User: The target is the Peptidase S53 activation domain-containing protein from a Chloroflexota bacterium.

Target sequence: MATRAIGPTHPDERIELSVLLKPPRELEELEARLDQGLPPLSREEYAVRYGADPADVARVEAFARAHGLQVIESSPARRTVRLAGTAGDVAALFGTQLVEYRSDEGTRFRAPTGPIHIPDELEDVVQAVFGLDTRPVARRRALG

Starting minibinder: MKKYKIYIDEENAKEVMRYLFNLLMSADDDIEDRAIADILLHKLIKGSKKNKGKSFTITLEVV

In silico complex, binder last:
């Protein structure tokens, strides 16, 4: 899909993003369970074993609010915190620049122009950040 | 049981990560699919960080 940059994302634009927290234990145990063909964990068991410590969720929430972001939703069970903020605040917080793109078909999306930096204060609890890149997933990877 | 080593570049890894994160966050009755998405996403994130944006290999097991 051909795309071209059309300019920086307006710094006052409200955007949403999700913070994925690190699992509290290695996922290799979960992988081994699947390899052995054992029954799936219940939702409750999964949340207990692989959900985030609520204290770590609270750290992310407090940090986000301190930097002008709004907490939309938190889920220790999914290890996620969903946030909203202006594109300017979000770009500054994660050490990147956000740019708007357009495809030949007129679809618009936003993406960072370089690496995303997790703030040092959160590096021990954050696995990744999603939502800064809104590029549609293309079907070109479907193999028949 | 089969094991696959998958060679992947950073841009393809990022696109797959977005897909898997969406799967991880989707509704929600299929905890096994969520577990698979969690494992694969974790492997991709670690591989990408370890290789500093260069191409890398992950191992998948197919049963």
């Amino acid at each position: 899909m051909a795309t071209r940059a059309i300019g920086p994302t307006h710094p006052d634009e409200r955007i949403e993003l999700s913070v994925l927290l690190k699992p509290p234990r290695e996922l290799e145990e979960l992988e081994a369970r699947l390899d052995q063909g054992l029954p799936p964990l219940s939702r409750e068991e999964y949340a207990v074993r692989y959900g985030a410590d609520p204290a770590d969720v609270a750290r992310v929430e407090a940090f986000a609010r301190a930097h002008g972001l709004q907490v939309i939703e938190s889920s220790p069970a999914r290890r996620t915190v969903r946030l909203a903020g202006t594109a300017g605040d979000v770009a500054a917080l994660f050490g990147t620049q956000l740019v708007e793109y357009r495809s030949d078909e007129g679809t618009r999306f936003r993406a960072p122009t370089g690496p995303i930096h997790i703030p040092d204060e959160l590096e021990d609890v954050v696995q990744a950040v999603f939502g800064l890149d809104t590029r549609p997933v293309a079907r070109r990877r479907a193999l028949g | 049981m089969k094991k696959y080593k998958i060679y992947i570049d950073e841009e393809n890894a990022k696109e797959v990560m977005r897909y898997l994160f969406n799967l991880l966050m989707s509704a929600d009755d299929d905890i096994e699919d969520r577990a698979i998405a969690d494992i694969l996403l974790h492997k991709l994130i670690k591989g990408s960080k370890k290789n500093k944006g260069k191409s890398f290999t992950i191992t998948l097991e197919v049963v």

All structures and binding effects here come from computation, not measurement. What does the binder mutation L23E do in the first trial?

Advisor: It is predicted to be tolerated. Neither leucine nor glutamate at this helix 1 position keeps in contact with the target, which probably explains why the new charge matters so little. The starting design remains the parent sequence.

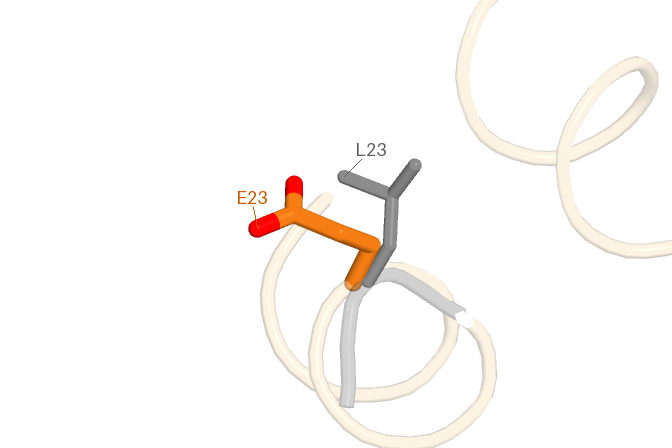
L23E is shown with the old side chain in gray and the new in orange, with no target residue, otherwise blue, near enough to draw. The close-ups each come from a single predicted structure, whose polar contacts are dashed; the text follows the consensus of the predictions, so the two can differ.

User: What about M1L with D28H?

Advisor: Predicted binding is about the same, so neither is kept. Binder position 1 has no steady partner either way. In the loop, D28 loses a salt bridge to target R78 and a backbone hydrogen bond to target R43. Binder K46 pairs with target E28, which may compensate.

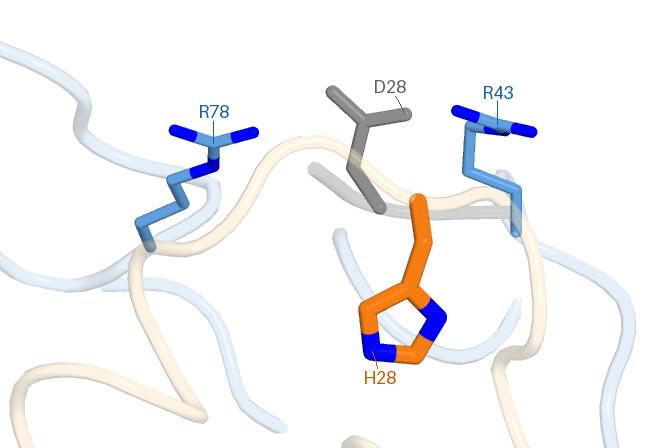
D28H is shown with target R43 and R78.

User: And D29Q, in the same loop?

Advisor: No real change in affinity is expected, and the parent sequence stays. A salt bridge to target R43 gives way to a backbone hydrogen bond with that residue. Binder D28 loses its links to target R43 and R78, while binder E11 and K46 pair with target R135 and E28, respectively. The loop's charge pairs seem replaceable.

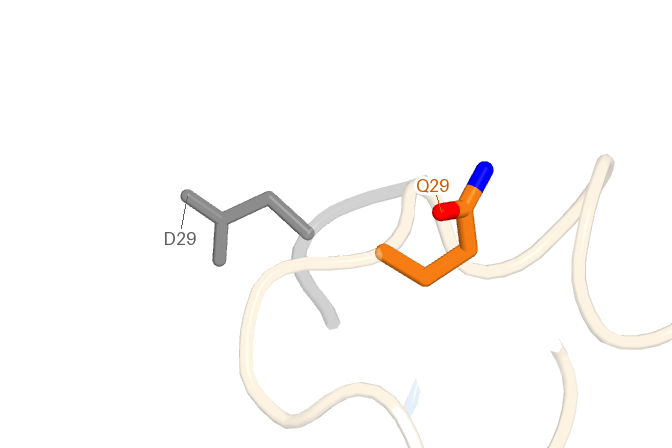
D29Q is shown with the old binder laid onto the new pose and no target residue close enough to draw.

User: How do R18A and R34K fare together?

Advisor: This design is predicted to bind more weakly and is dropped. In helix 1, R18 lies against target D133 and forms a salt bridge with it, whereas alanine only grazes target F130. In helix 2, lysine loses R34's hydrogen bond to the backbone of target A77 and its packing against target R78, yet stays near that positive charge. Binder D28 also loses its links. Either mutation could be responsible.

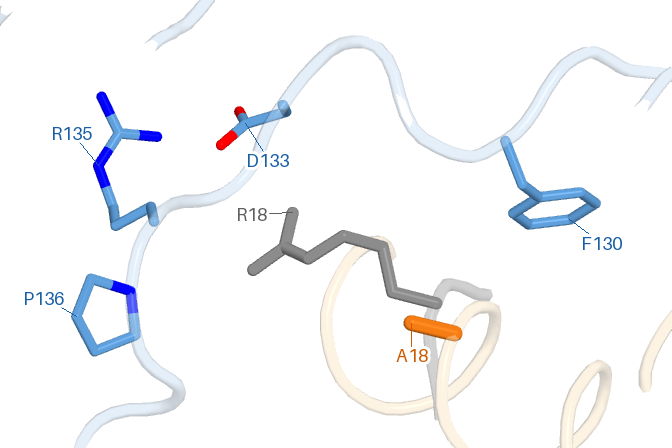
R18A is shown with target F130, D133, R135 and P136.

User: What if both become aromatic, with R18F and R34F?

Advisor: That is also a predicted loss, so both arginines stay. F34 rests against target Y46 and R78, but F18 only brushes target F130 and V137, and binder M17 leaves F130. A nonpolar ring cannot replace the salt bridge to target D133, a plausible cause that this paired trial does not isolate.

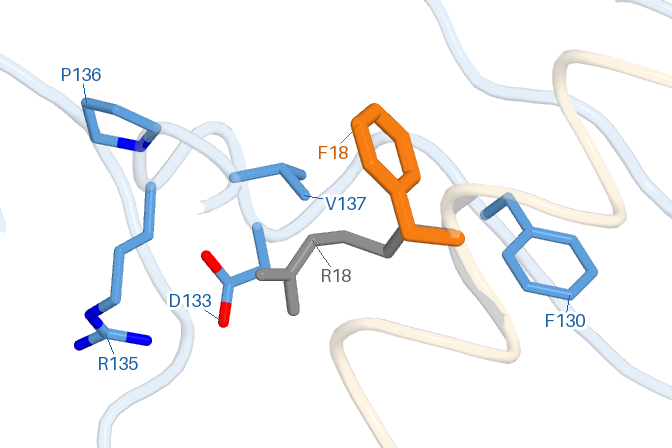
R18F is shown with target F130, D133, R135, P136 and V137.

User: What happens with L24Y and V63Q?

Advisor: The pair is predicted to bind more tightly, and this design becomes the parent sequence. In helix 1, L24 hardly reaches target L20. The longer tyrosine packs against target L20 and R78 and hydrogen-bonds to the R78 backbone, suiting a patch that offers both nonpolar surface and a polar partner. Binder position 63 only skims target D35 before and after. The contacts point to tyrosine, though neither mutation is tested alone.

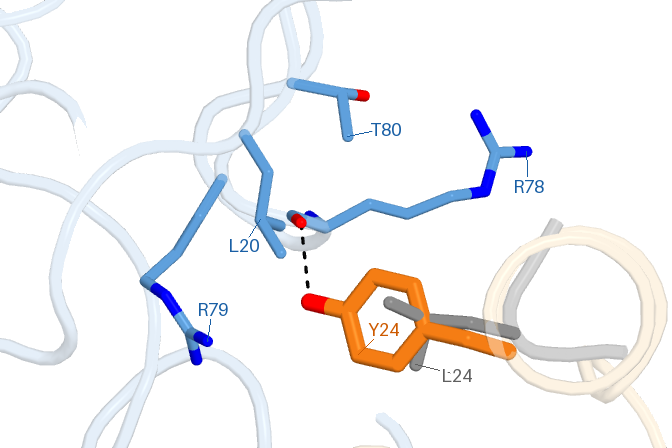
L24Y is shown with target L20, R78, R79 and T80.

User: How about R18S with M25F?

Advisor: Together they are predicted to be neutral and are not carried forward. Serine gives up the salt bridge to target D133 and a hydrogen bond to the backbone of target R135. Phenylalanine keeps methionine's contacts with target R78 and T80, reaches target R82 and adds a backbone hydrogen bond to R78. Its broader packing may offset what is lost at binder position 18.

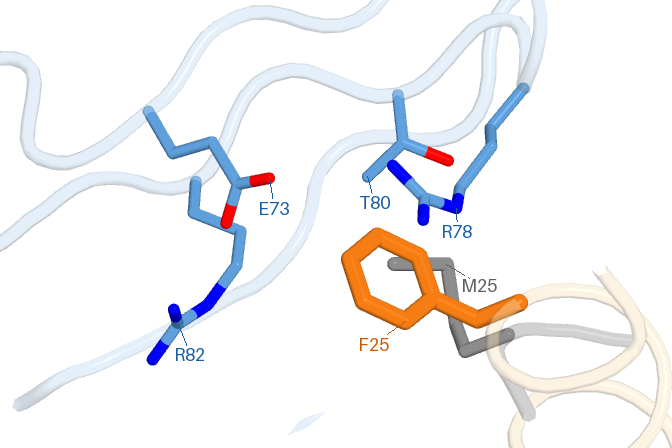
M25F is shown with target E73, R78, T80 and R82.

User: What does H42Q do in helix 2?

Advisor: Expected affinity hardly moves, so H42 stays. Glutamine still lies against target L27 and adds target P23, but lacks histidine's hydrogen bond to target Q127. Elsewhere, binder K46 pairs with target E26 and binder M17 leaves target F130. It looks like an even exchange.

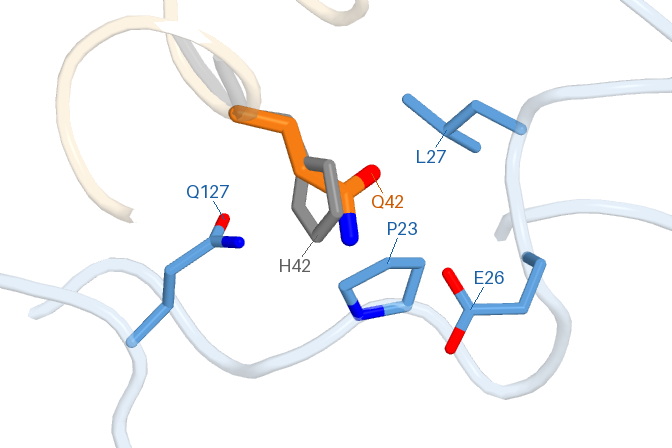
H42Q is shown with target P23, E26, L27 and Q127.

User: And Y24K with Q63V?

Advisor: These are expected to reduce affinity, and the parent sequence keeps Y24 and Q63. Lysine preserves the packing against target L20 and R78 and the hydrogen bond to the R78 backbone, but brings a positive charge close to target R79. The restored valine, like glutamine, scarcely meets target D35. Repulsion in an arginine-rich patch is the likelier explanation, though the two mutations are not separated.

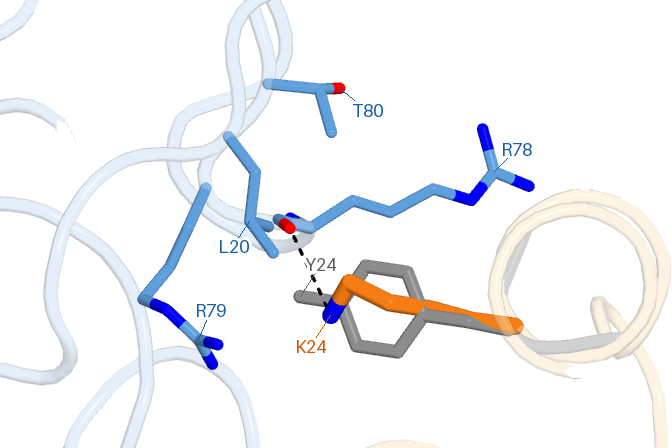
Y24K is shown with target L20, R78, R79 and T80.

User: What comes of I39V?

Advisor: It is predicted to be tolerated, without displacing the parent sequence. Although one carbon smaller, valine still sits against target L30 and E31, and binder A35 and I36 settle against target L34. Either branched nonpolar side chain appears to suit this target helix.

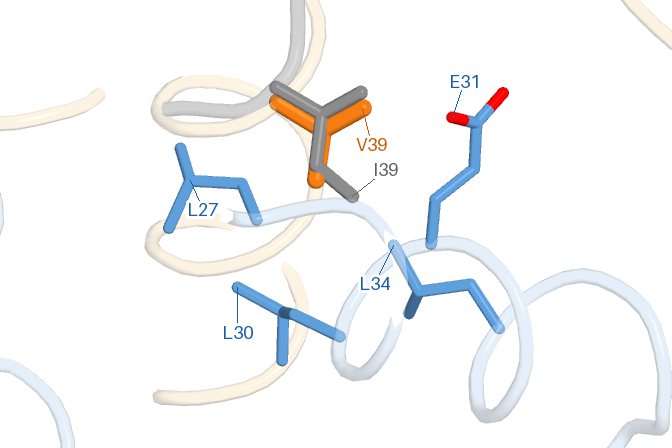
I39V is shown with target L27, L30, E31 and L34.

User: And the same substitution nearby, I36V?

Advisor: Predicted binding is again essentially unchanged, and I36 stays. Both side chains only graze target L34, so there is probably little packing to lose here. Binder M17 slips off target F130 with no evident cost.

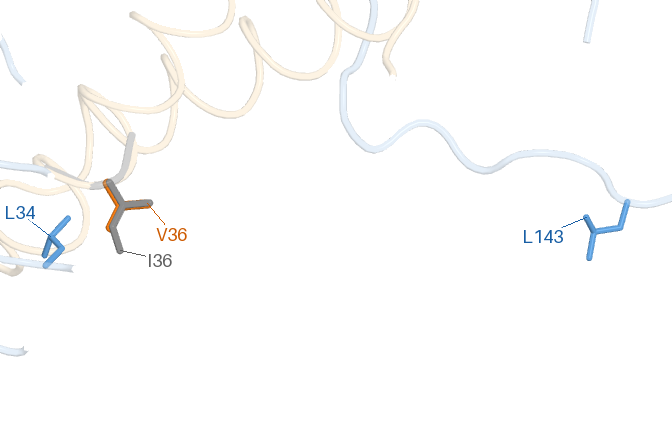
I36V is shown with target L34 and L143.

User: What is the effect of R18N with I31D?

Advisor: The combination is predicted to be damaging and is discarded. Asparagine only brushes target F130 and D133, without arginine's salt bridge. In helix 2, I31 packs against target R43 and Y46, whereas aspartate finds no lasting partner, even in the positively charged R43. Backbone hydrogen bonds form to target R78, but binder D28 loses its salt bridge there. Both the missing charge at binder position 18 and the missing nonpolar surface at 31 may contribute.

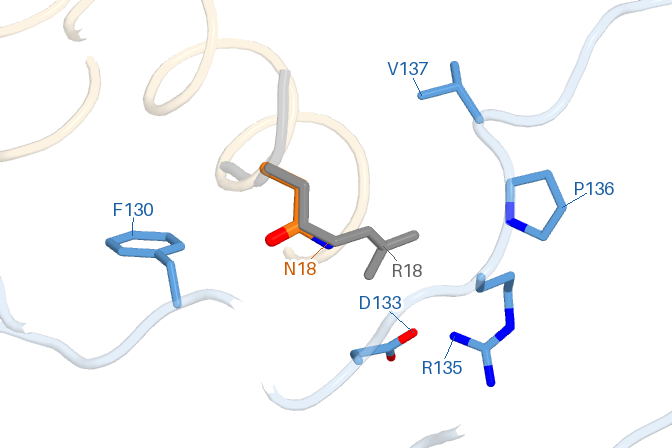
R18N is shown with target F130, D133, R135, P136 and V137.

User: What about reversing charges with E32K and E61R?

Advisor: The design is predicted to bind about as well as the parent sequence, which is retained. Binder position 32 rests against target L34 and P40 with either charge. R61 turns a like-charge encounter with target D35 into a salt bridge and packs against target E31. That looks favorable, so the contacts do not explain the flat result.

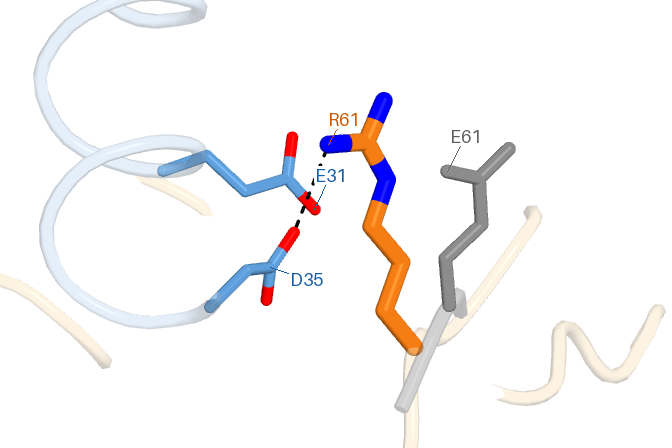
E61R is shown with target E31 and D35.

User: How does R34Q with A35E turn out?

Advisor: It is predicted to bind worse, and neither mutation is kept. Glutamine stays against target Y46 and hydrogen-bonds to target R43, but leaves target R78. Glutamate keeps alanine's contacts with target L30 and Y46, adds target P40 and hydrogen-bonds to the backbone of target L41, while binder E32 comes away from target L34. Placing a charge in this largely nonpolar patch may cost more than the new contacts return, though R34Q could also contribute.

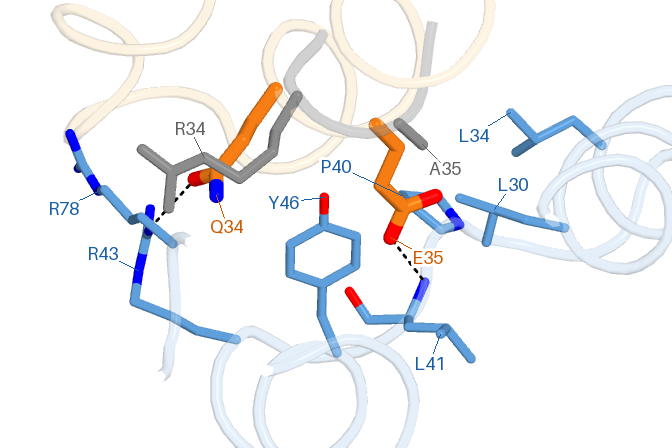
A35E and R34Q are shown with target L30, L34, P40, L41, R43, Y46 and R78.

User: What does H42W do?

Advisor: Neither a gain nor a loss is predicted, so histidine remains. The larger ring spreads over target E26, L27 and E28, hydrogen-bonding to E26 instead of target Q127. Together with H42Q, this suggests that the position accepts varied side chains that cover target L27.

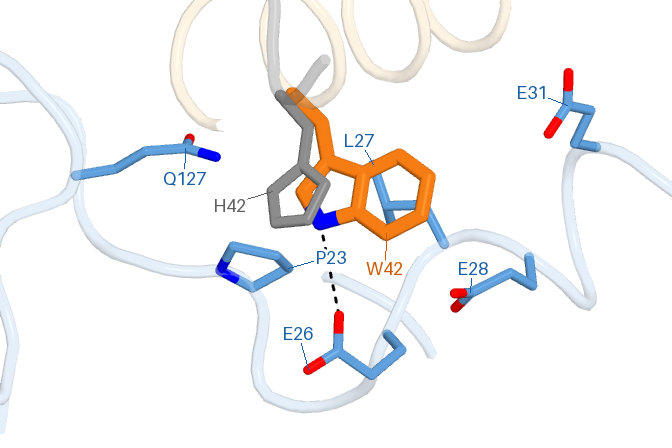
H42W is shown with target P23, E26, L27, E28, E31 and Q127.

User: And Y19E, in helix 1?

Advisor: This mutation is expected to enhance affinity and joins the parent sequence. Tyrosine makes only glancing contact with target V137 and R140, whereas glutamate packs against V137. Elsewhere, binder V62 comes to rest against target L34. A negative charge may suit this arginine-rich stretch of the target, but no salt bridge from E19 appears, so that reason is tentative.

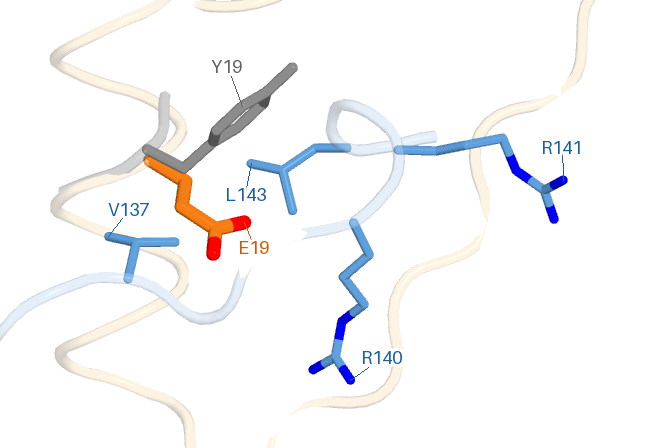
Y19E is shown with target V137, R140, R141 and L143.

User: Which design is best overall?

Advisor: The one carrying Y19E, L24Y and V63Q. It is predicted to bind far better than the starting design, and its interface is modelled with confidence.

Final sequence: MKKYKIYIDEENAKEVMRELFNLYMSADDDIEDRAIADILLHKLIKGSKKNKGKSFTITLEVQ

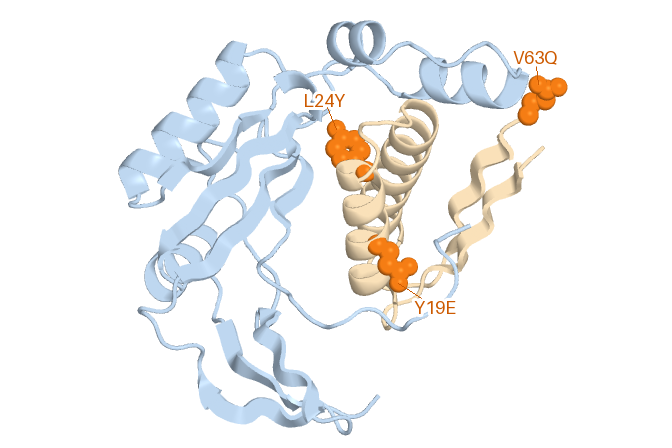
The whole final complex is shown with the target in pale blue, the binder in pale orange and the side chains that differ from the start as orange spheres.

User: What does this target want from a binder?

Advisor: The predictions favor two helices that combine nonpolar packing with well-placed charges. On helix 1, they favor arginine at 18 to pair with target D133, glutamate at 19 beside target V137, and tyrosine at 24 against target L20 and R78. Of these, only the glutamate is supported by a lone mutation. Binder F21, never varied, lies across target S18, L20, T80 and F130, and position 25 appears to accept methionine or phenylalanine.

On helix 2, nonpolar I31, A35 and I39 cover the surface around target L30 and Y46, with binder R34 lying against target Y46 and R78. Binder D38 and K43 form salt bridges with target R79 and E31, respectively, though their importance is untested. Binder positions 23, 28, 29, 32, 36, 39, 42 and 61 accept the substitutions tried without a predicted gain.

The predictions argue against removing binder R18 without compensation, putting a positive charge at 24 near target R79, or placing acids at 31 and 35. Every design that replaces binder R34 is also predicted to bind worse. Each of these cautions comes from paired mutations, so the individual costs remain uncertain.